# Swapping side chains on a minibinder for a Streptomycetaceae gas vesicle protein

A lone phenylalanine sits near one end of this target's helical binding site, and a cluster of arginines sits toward the other. The target is a gas vesicle protein from Streptomycetaceae, possibly just one domain of it, and the binder is a 91-residue helical minibinder. Nothing here is measured: the structures are predictions, and every binding outcome is inferred from them.

Target sequence: MHDPASPTPNSSEPTSTVSYGVAFETVGRVIAWYSREILAERRSPAPDTARMEQLIAEHRECMQDQARLEEAGGEEMAQLNARYAARLEELGSPGA

Starting binder: EEEEEEDEESAAKRARRKKRIRKLLKKLNKRVLELEEEGDEEGLEIVLEFQYIMEIAYADERELREFYEEYKKEFEAFDEELGEDFEEIVQ

Folding the sequences together gives this model.
């Protein structure tokens, strides 16, 4: 076997240009994850109040970060996009 | 033969539609924050659902019409301005 470790696809540098629309979408996908989780907690027969308060606070932070894209330069857009893409992978890991 | 520049026109239409969805999503974000501050739990339930739906529609535009048909009456009854914005996006 010539490959010593499984080749991880090196994503291109995260500093490649990212459009406003792409960054908006990436942050929005995380926002959607929180919307769904908050709805699930509200609909639970025994909601975890501490978890729900944490979800609400983090959801608010994501919406604030999305609003920052309005004045962000290309580098900040790329950084926010990379950060939220990584977060989305952490949140979207199949727990089922 | 009429070889219209449909690729460029389609790209422009798609970009315009994405802009409208982004505007609606910004309004939904503000609405969530307003409803949280007011303690309007029924409104929060509705707007959080719409926020979720619209973020999915932003990522995959092919599903937008089905979401509109399913939720249009609820949207319009809750918030006329948001309902009008949603309707314009589907058109």
């Amino acid at each position: 076997m010539h490959d010593p470790a499984s080749p991880t696809p090196n994503s291109s540098e995260p500093t490649s240009t990212v459009s406003y629309g792409v960054a908006f979408e990436t942050v929005g996908r995380v926002i959607a994850w929180y919307s769904r989780e908050i709805l699930a907690e509200r609909r639970s027969p025994a909601p975890d109040t501490a978890r729900m308060e944490q979800l609400i606070a983090e959801h608010r932070e994501c919406m604030q970060d999305q609003a920052r894209l309005e004045e962000a330069g290309g580098e900040e857009m790329a950084q926010l996009n990379a950060r939220y893409a990584a977060r989305l992978e952490e949140l979207g890991s199949p727990g089922a | 033969e009429e070889e219209e520049e449909e690729d460029e026109e389609s790209a422009a239409k798609r970009a315009r539609r994405k802009k409208r969805i982004r505007k609606l999503l910004k309004k939904l974000n503000k609405r969530v924050l307003e409803l949280e501050e007011e303690g309007d739990e029924e409104g929060l339930e509705i707007v959080l659902e719409f926020q979720y739906i619209m973020e999915i529609a932003y990522a995959d535009e092919r599903e937008l019409r089905e979401f509109y048909e399913e939720y249009k009456k609820e949207f319009e009854a809750f918030d006329e301005e948001l309902g009008e914005d949603f309707e314009e996006i589907v058109q």

That phenylalanine is target F24, and binder R22, L25, K26 and Y58 gather around it. In the middle of the site, binder Q51 hydrogen-bonds to target S35 and H59. Farther along, binder E41, E45 and E49 pair with target R42 and R43. Each mutant is built on the current lead, initially the starting binder, and compared with it.

## E6D/E55Q

Predicted affinity is essentially unchanged, so the starting binder stays. Binder position 6, in helix 1, has no stable target contact with either residue. In helix 2, E55 lies against target G28 and A32, whereas Q55 lies against G28 and I31 and hydrogen-bonds to target Q66. Binder E45 also loses touch with target L39. An amide can donate hydrogen bonds that a carboxylate cannot, but the extra bond brings no net gain.

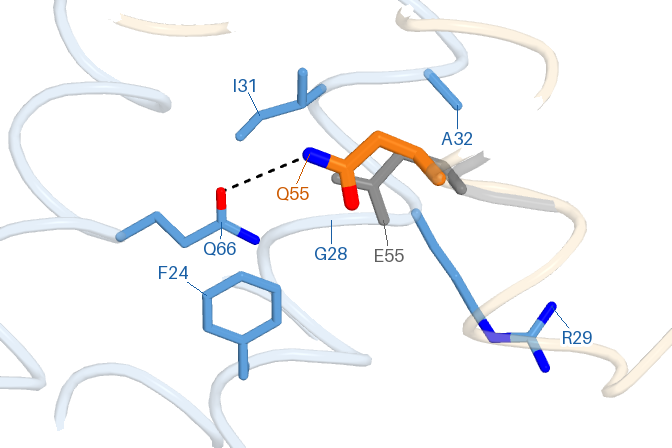
Binder E55Q near target F24, G28, R29, I31, A32 and Q66, with the old side chain gray, the new one orange and target residues blue. In every panel, a dashed line is a polar contact in that particular model; only those that persist from model to model count as bonds in the text.

## L33V/E41N

The predicted effect is neutral, and the current lead stands. In binder helix 1, L33 reaches target R60 and M63, while the shorter valine reaches only R60. In helix 2, N41 keeps the backbone hydrogen bond to target R42 but, being uncharged, gives up the salt bridge. Both lost contacts appear dispensable.

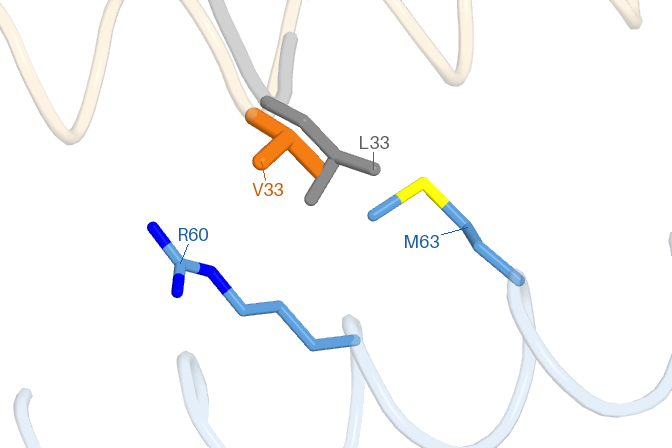
Binder L33V beside target R60 and M63.

## L25I/E70Q

This mutant is predicted to bind more tightly and becomes the current lead. Binder position 25, in helix 1, rests against target F24 as either leucine or isoleucine. Binder position 70, in helix 3, has no lasting target contact before or after.

The branched isoleucine may fit the ring better, or removing a charge may help indirectly, but the two swaps cannot be separated. The new lead also shows hydrogen bonds from binder K26 to target Y20 and from binder Y58 to the backbone of target G21.

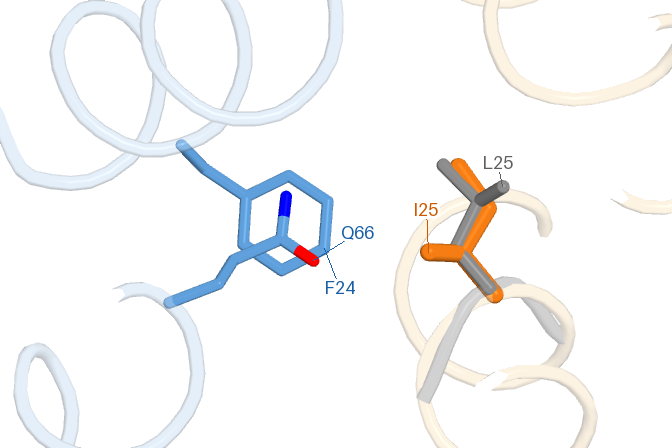
Binder L25I with target F24 and Q66.

## F50V/I56K

Predicted affinity drops, and both swaps are discarded. These binder helix 2 positions make no stable target contact in either form, so the interface offers no explanation. Shrinking one hydrophobic side chain and replacing another with a charge could disturb the binder's own packing.

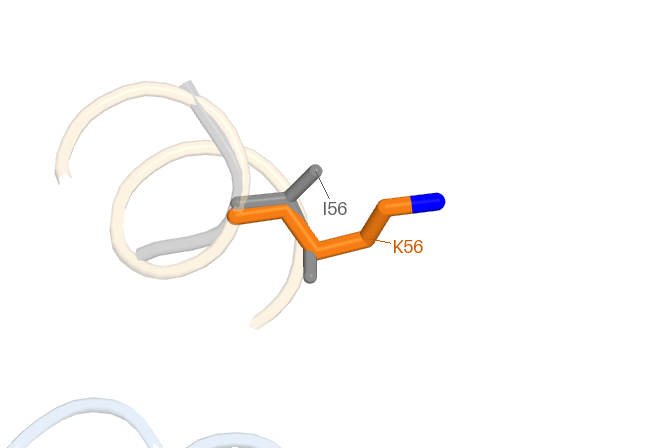
Binder I56K, with no target residue close enough to draw.

## E41D/L44A

The predicted effect is negative, so the current lead stays. In binder helix 2, E41 has a salt bridge and a backbone hydrogen bond to target R42, while the shorter D41 only grazes it. L44 brushes the same arginine, and alanine loses even that. Binder L48 picks up target S35.

Since the E41N mutant tolerates losing the salt bridge, the missing backbone bond or the smaller residue at 44 is the likelier cause.

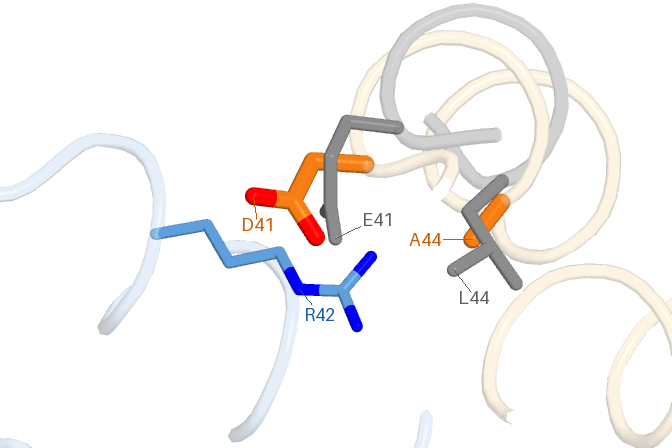
Binder E41D and L44A next to target R42.

## Q51D/Y58F

This pair is predicted to bind much more weakly and is dropped. Both positions are in binder helix 2. D51 retains the hydrogen bonds to target S35 and H59 but loses glutamine's packing against target I31, and it puts a charge in the middle of the interface.

Y58 touches target F24 and E25 and bonds to the G21 backbone. Phenylalanine, lacking the hydroxyl, keeps only the E25 contact. Binder L48 again gains target S35. Either swap could account for the decline.

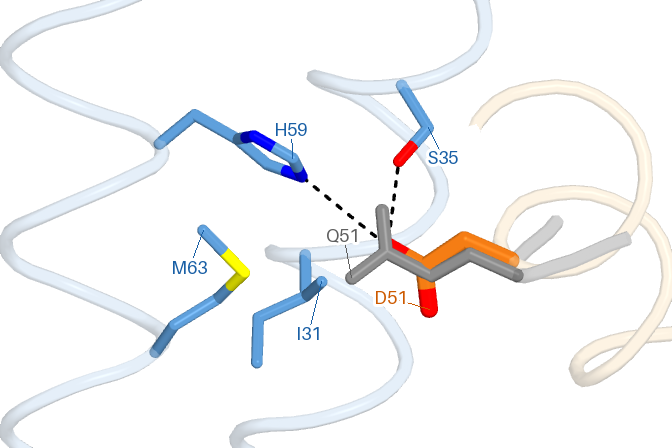
Binder Q51D among target I31, S35, H59 and M63.

## E55Q/Y58Q

Predicted affinity is lower, leaving the current lead in place. Binder Q55 adds target I31 and a hydrogen bond to Q66 to its G28 and A32 contacts, and binder I56 now meets target A32. Binder Q58, however, touches only target E25, losing F24 and the G21 backbone bond. E55Q looks harmless in the first mutant, which suggests that removing the tyrosine is the costly part.

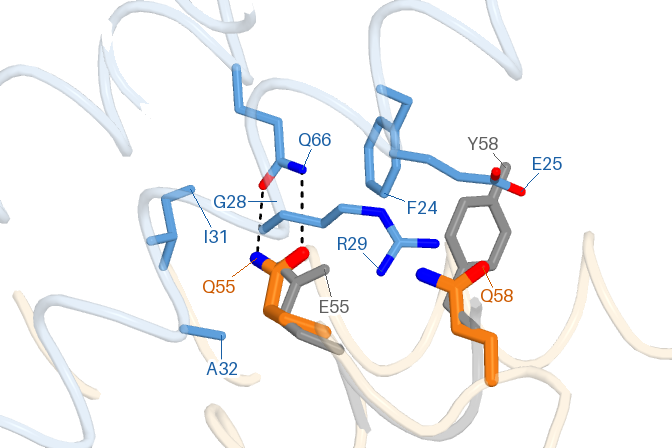
Binder E55Q and Y58Q with target F24, E25, G28, R29, I31, A32 and Q66.

## I25V/Y52Q

The mutant is predicted to bind more weakly and is set aside. Binder V25 still meets target F24, with one carbon fewer. In helix 2, Y52 covers target A32 and R36, while Q52 trades A32 for S35 and adds a backbone hydrogen bond with R36.

Binder E55 leaves target G28 and A32 for a salt bridge with R36, L48 gains target S35, and Y58 loses its bond to target G21. The new polar contacts may be poor compensation for reduced packing.

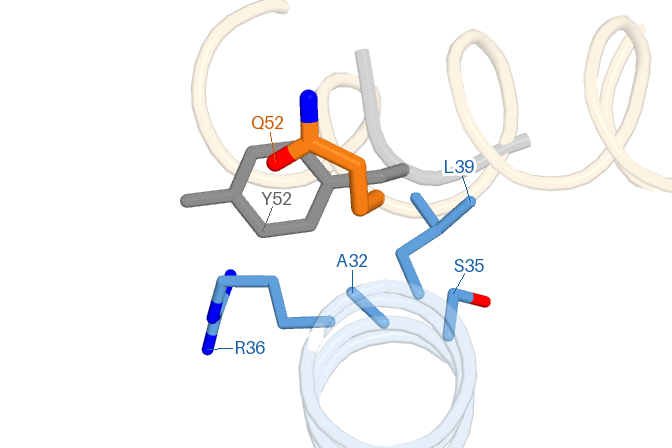
Binder Y52Q alongside target A32, S35, R36 and L39.

## I25T/E49N

Here the predicted effect is negative, and neither swap is kept. Binder T25 still touches target F24 but brings a hydroxyl to a hydrophobic contact. In helix 2, N49 stays against target L39, while the salt bridge to target R43 becomes a neutral hydrogen bond. Binder Y58 loses both target G21 and F24, and L48 gains target S35. Weakening at either end of the site could be responsible.

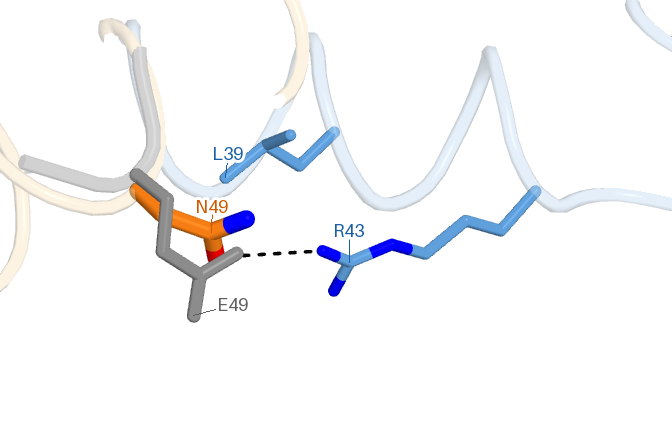
Binder E49N facing target L39 and R43.

## K26F/Q51W

Predicted affinity falls sharply, so the current lead remains. In binder helix 1, K26 lies against target F24, hydrogen-bonds to Y20 and forms a salt bridge with target E70. F26 touches target F24, Q66, A67 and E70 but can make neither polar bond. Binder W51 likewise spreads over target G28, I31 and A32 while giving up the bonds to S35 and H59.

Binder E41 and L48 gain some packing, but E41's backbone bond and E45's salt bridge to target R42 disappear, as does Y58's bond to target G21. Extra aromatic surface seems unable to replace these polar pairings.

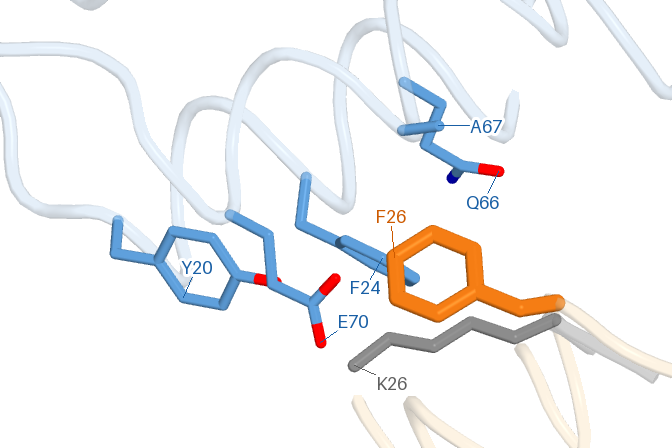
Binder K26F amid target Y20, F24, Q66, A67 and E70.

## R31K/K73D

Predicted affinity rises, and this mutant takes over as the current lead. Binder positions 31, in helix 1, and 73, in helix 3, have no persistent target contact before or after, so contacts do not explain the gain. R31K keeps a positive charge and K73D reverses one, which might affect the binder's fold or overall electrostatics. Neither swap can be credited alone.

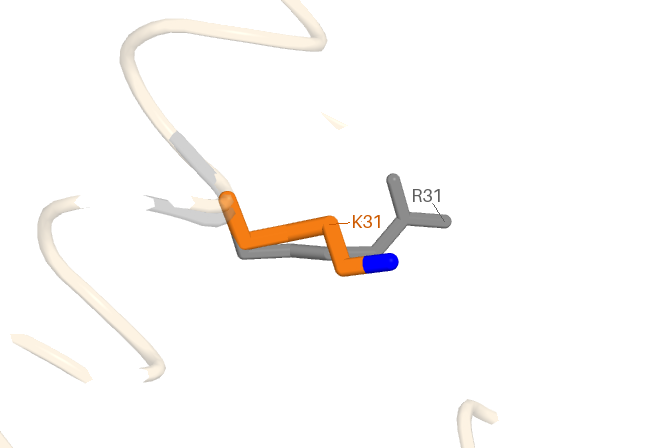
Binder R31K, with no target residue near enough to be shown.

## L48F/E55K

The pair is predicted to bind more weakly and is not carried forward. In binder helix 2, L48 touches target L39, while F48 reaches S35, I38, L39 and H59. Binder K55 leaves target G28 for A32 and R29, placing like charges together.

Binder V32 gains target H59, but binder L33, Q51 and Y52 lose target M63, I31 and A32, respectively. The larger ring may crowd its neighbors, or the lysine may be repelled.

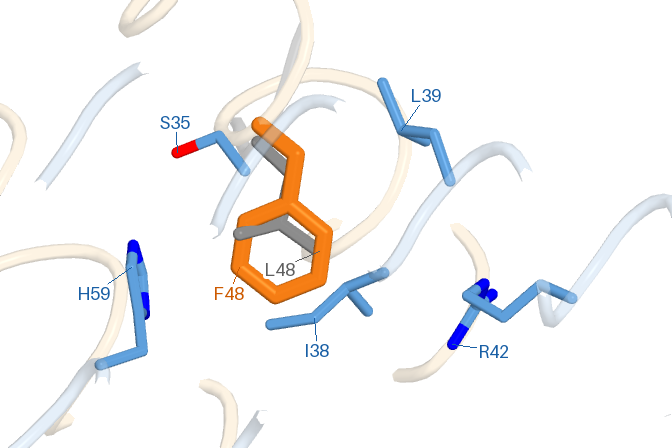
Binder L48F with target S35, I38, L39, R42 and H59.

## Q51H/Y52S

The predicted effect is strongly negative, and the current lead holds. Binder H51 keeps the hydrogen bonds to target S35 and H59 but packs against S35 instead of I31. The small S52 retains target R36 and loses A32. Binder E55 loses target G28, Y58 loses its bond to target G21, and L48 gains target S35. As with Q51D, keeping the central hydrogen bonds appears insufficient when nearby packing is lost.

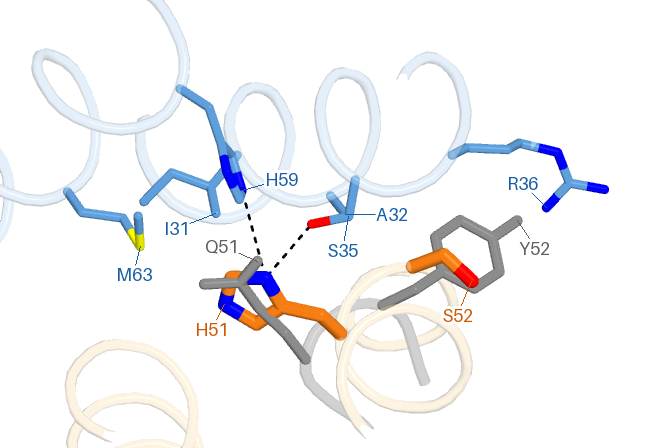
Binder Q51H and Y52S with target I31, A32, S35, R36, H59 and M63.

## R22Q/A59G

Predicted affinity is lower, so both swaps are dropped. In binder helix 1, Q22 touches target Y20 and F24 just as arginine does. In helix 2, A59 rests against target E25 and R29, and glycine loses both. Binder Y58 loses its bond to target G21, while L48 gains target S35. Glycine removes a methyl group and tends to loosen helices, though the lost charge at 22 may also matter.

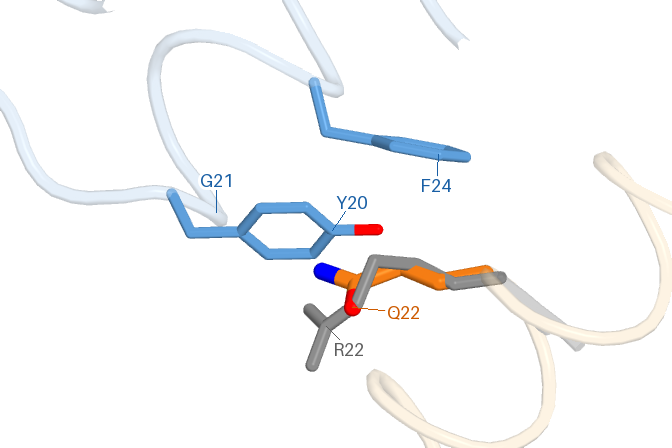
Binder R22Q near target Y20, G21 and F24.

## E45D/E55Q

Predicted affinity hardly moves, and the current lead is unchanged. In binder helix 2, the shorter D45 keeps target L39 and the R42 salt bridge but no longer reaches R43. Binder Q55 adds target I31 and A32 to G28. Binder E41 gains packing with target R42, and E49 loses it with L39. Binder E49 still pairs with R43, which may soften the loss.

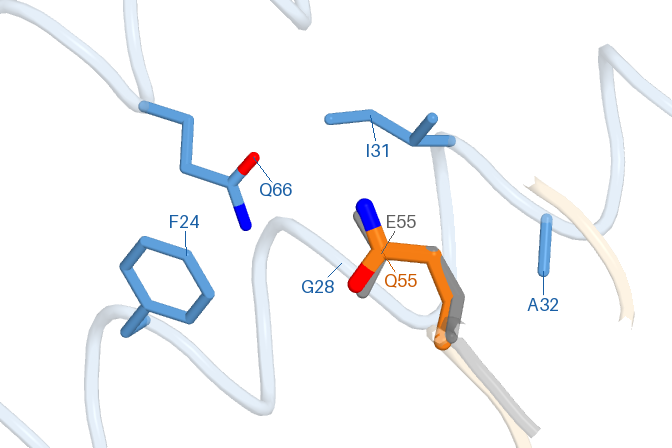
Binder E55Q with target F24, G28, I31, A32 and Q66.

## R22E/A59G

This mutant is predicted to bind far more weakly and is discarded. Binder E22 still touches target Y20 and F24, and G59 again has no stable contact. Binder Y58 loses both target G21 and F24, while L48 gains target S35.

The only difference from R22Q/A59G is at position 22, so glutamate fares worse than glutamine in this background. A plausible reason is that a negative charge sits poorly beside aromatic rings in a region that also holds target E25 and E70.

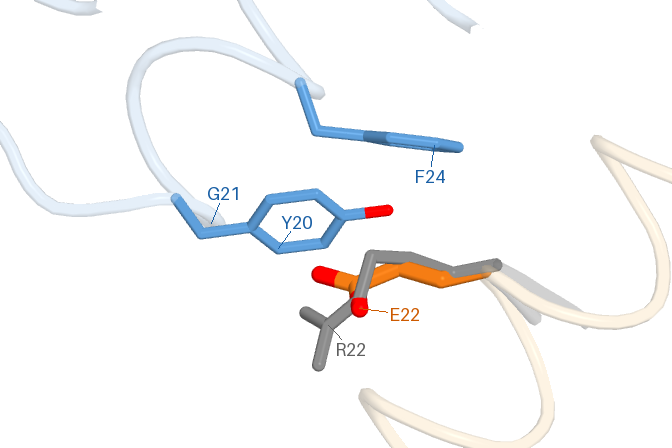
Binder R22E near target Y20, G21 and F24.

## Q51Y/A59N

Predicted affinity is much lower, and the current lead is kept. Binder Y51 holds on to target I31 but loses the hydrogen bonds to S35 and H59. Binder N59 loses alanine's contacts with target E25 and R29. Binder R22, L33 and Y52 also lose target Y20, M63 and A32, respectively, suggesting that the larger side chains disturb the fit broadly.

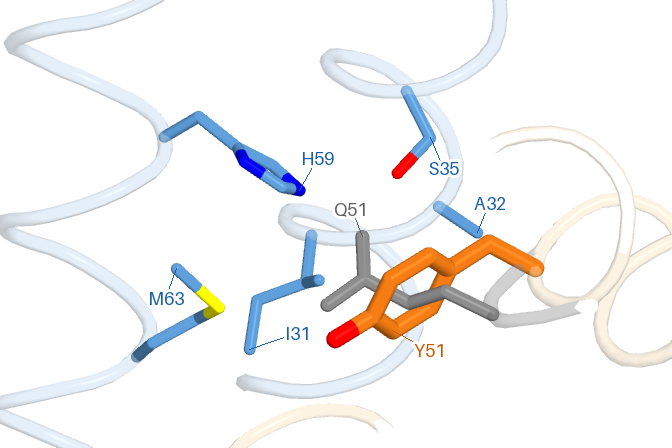
Binder Q51Y among target I31, A32, S35, H59 and M63.

## The resulting binder

The best design carries L25I/R31K/E70Q/K73D. It is predicted to bind much more tightly than the starting binder, and its interface is modelled with confidence. Of the four swapped residues, only I25 makes a stable target contact.

Final binder: EEEEEEDEESAAKRARRKKRIRKLIKKLNKKVLELEEEGDEEGLEIVLEFQYIMEIAYADERELREFYEQYKDEFEAFDEELGEDFEEIVQ

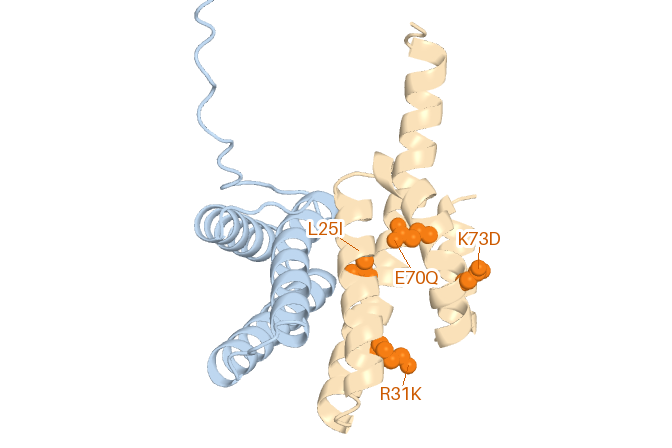
The final complex, with the target pale blue, the binder pale orange and side chains that differ from the start as orange spheres.

## What this target wants from a binder

Because the swaps come in pairs, most single-position preferences are inferences. In the center, the predictions favor glutamine at binder 51, the only residue tried that both packs against target I31 and hydrogen-bonds to S35 and H59. Aspartate and histidine keep only the bonds, tryptophan and tyrosine keep only the packing, and all four appear in mutants with much lower predicted affinity.

Around target F24, the predictions favor hydrophobic I25, positively charged R22 and K26, and Y58 with both its ring and its hydroxyl. Along binder helix 2, they favor leucine at 48, tyrosine at 52, a small alanine at 59, and acidic side chains facing target R42 and R43. There appears to be some freedom for valine at binder 33, asparagine at 41, aspartate at 45 and glutamine at 55.

The predictions argue against a negative charge at binder 22, bulky rings in place of the polar partners at 26 and 51, and L48F combined with E55K. They also favor keeping binder F50 and I56 hydrophobic and full-sized, even though neither holds a stable contact with the target.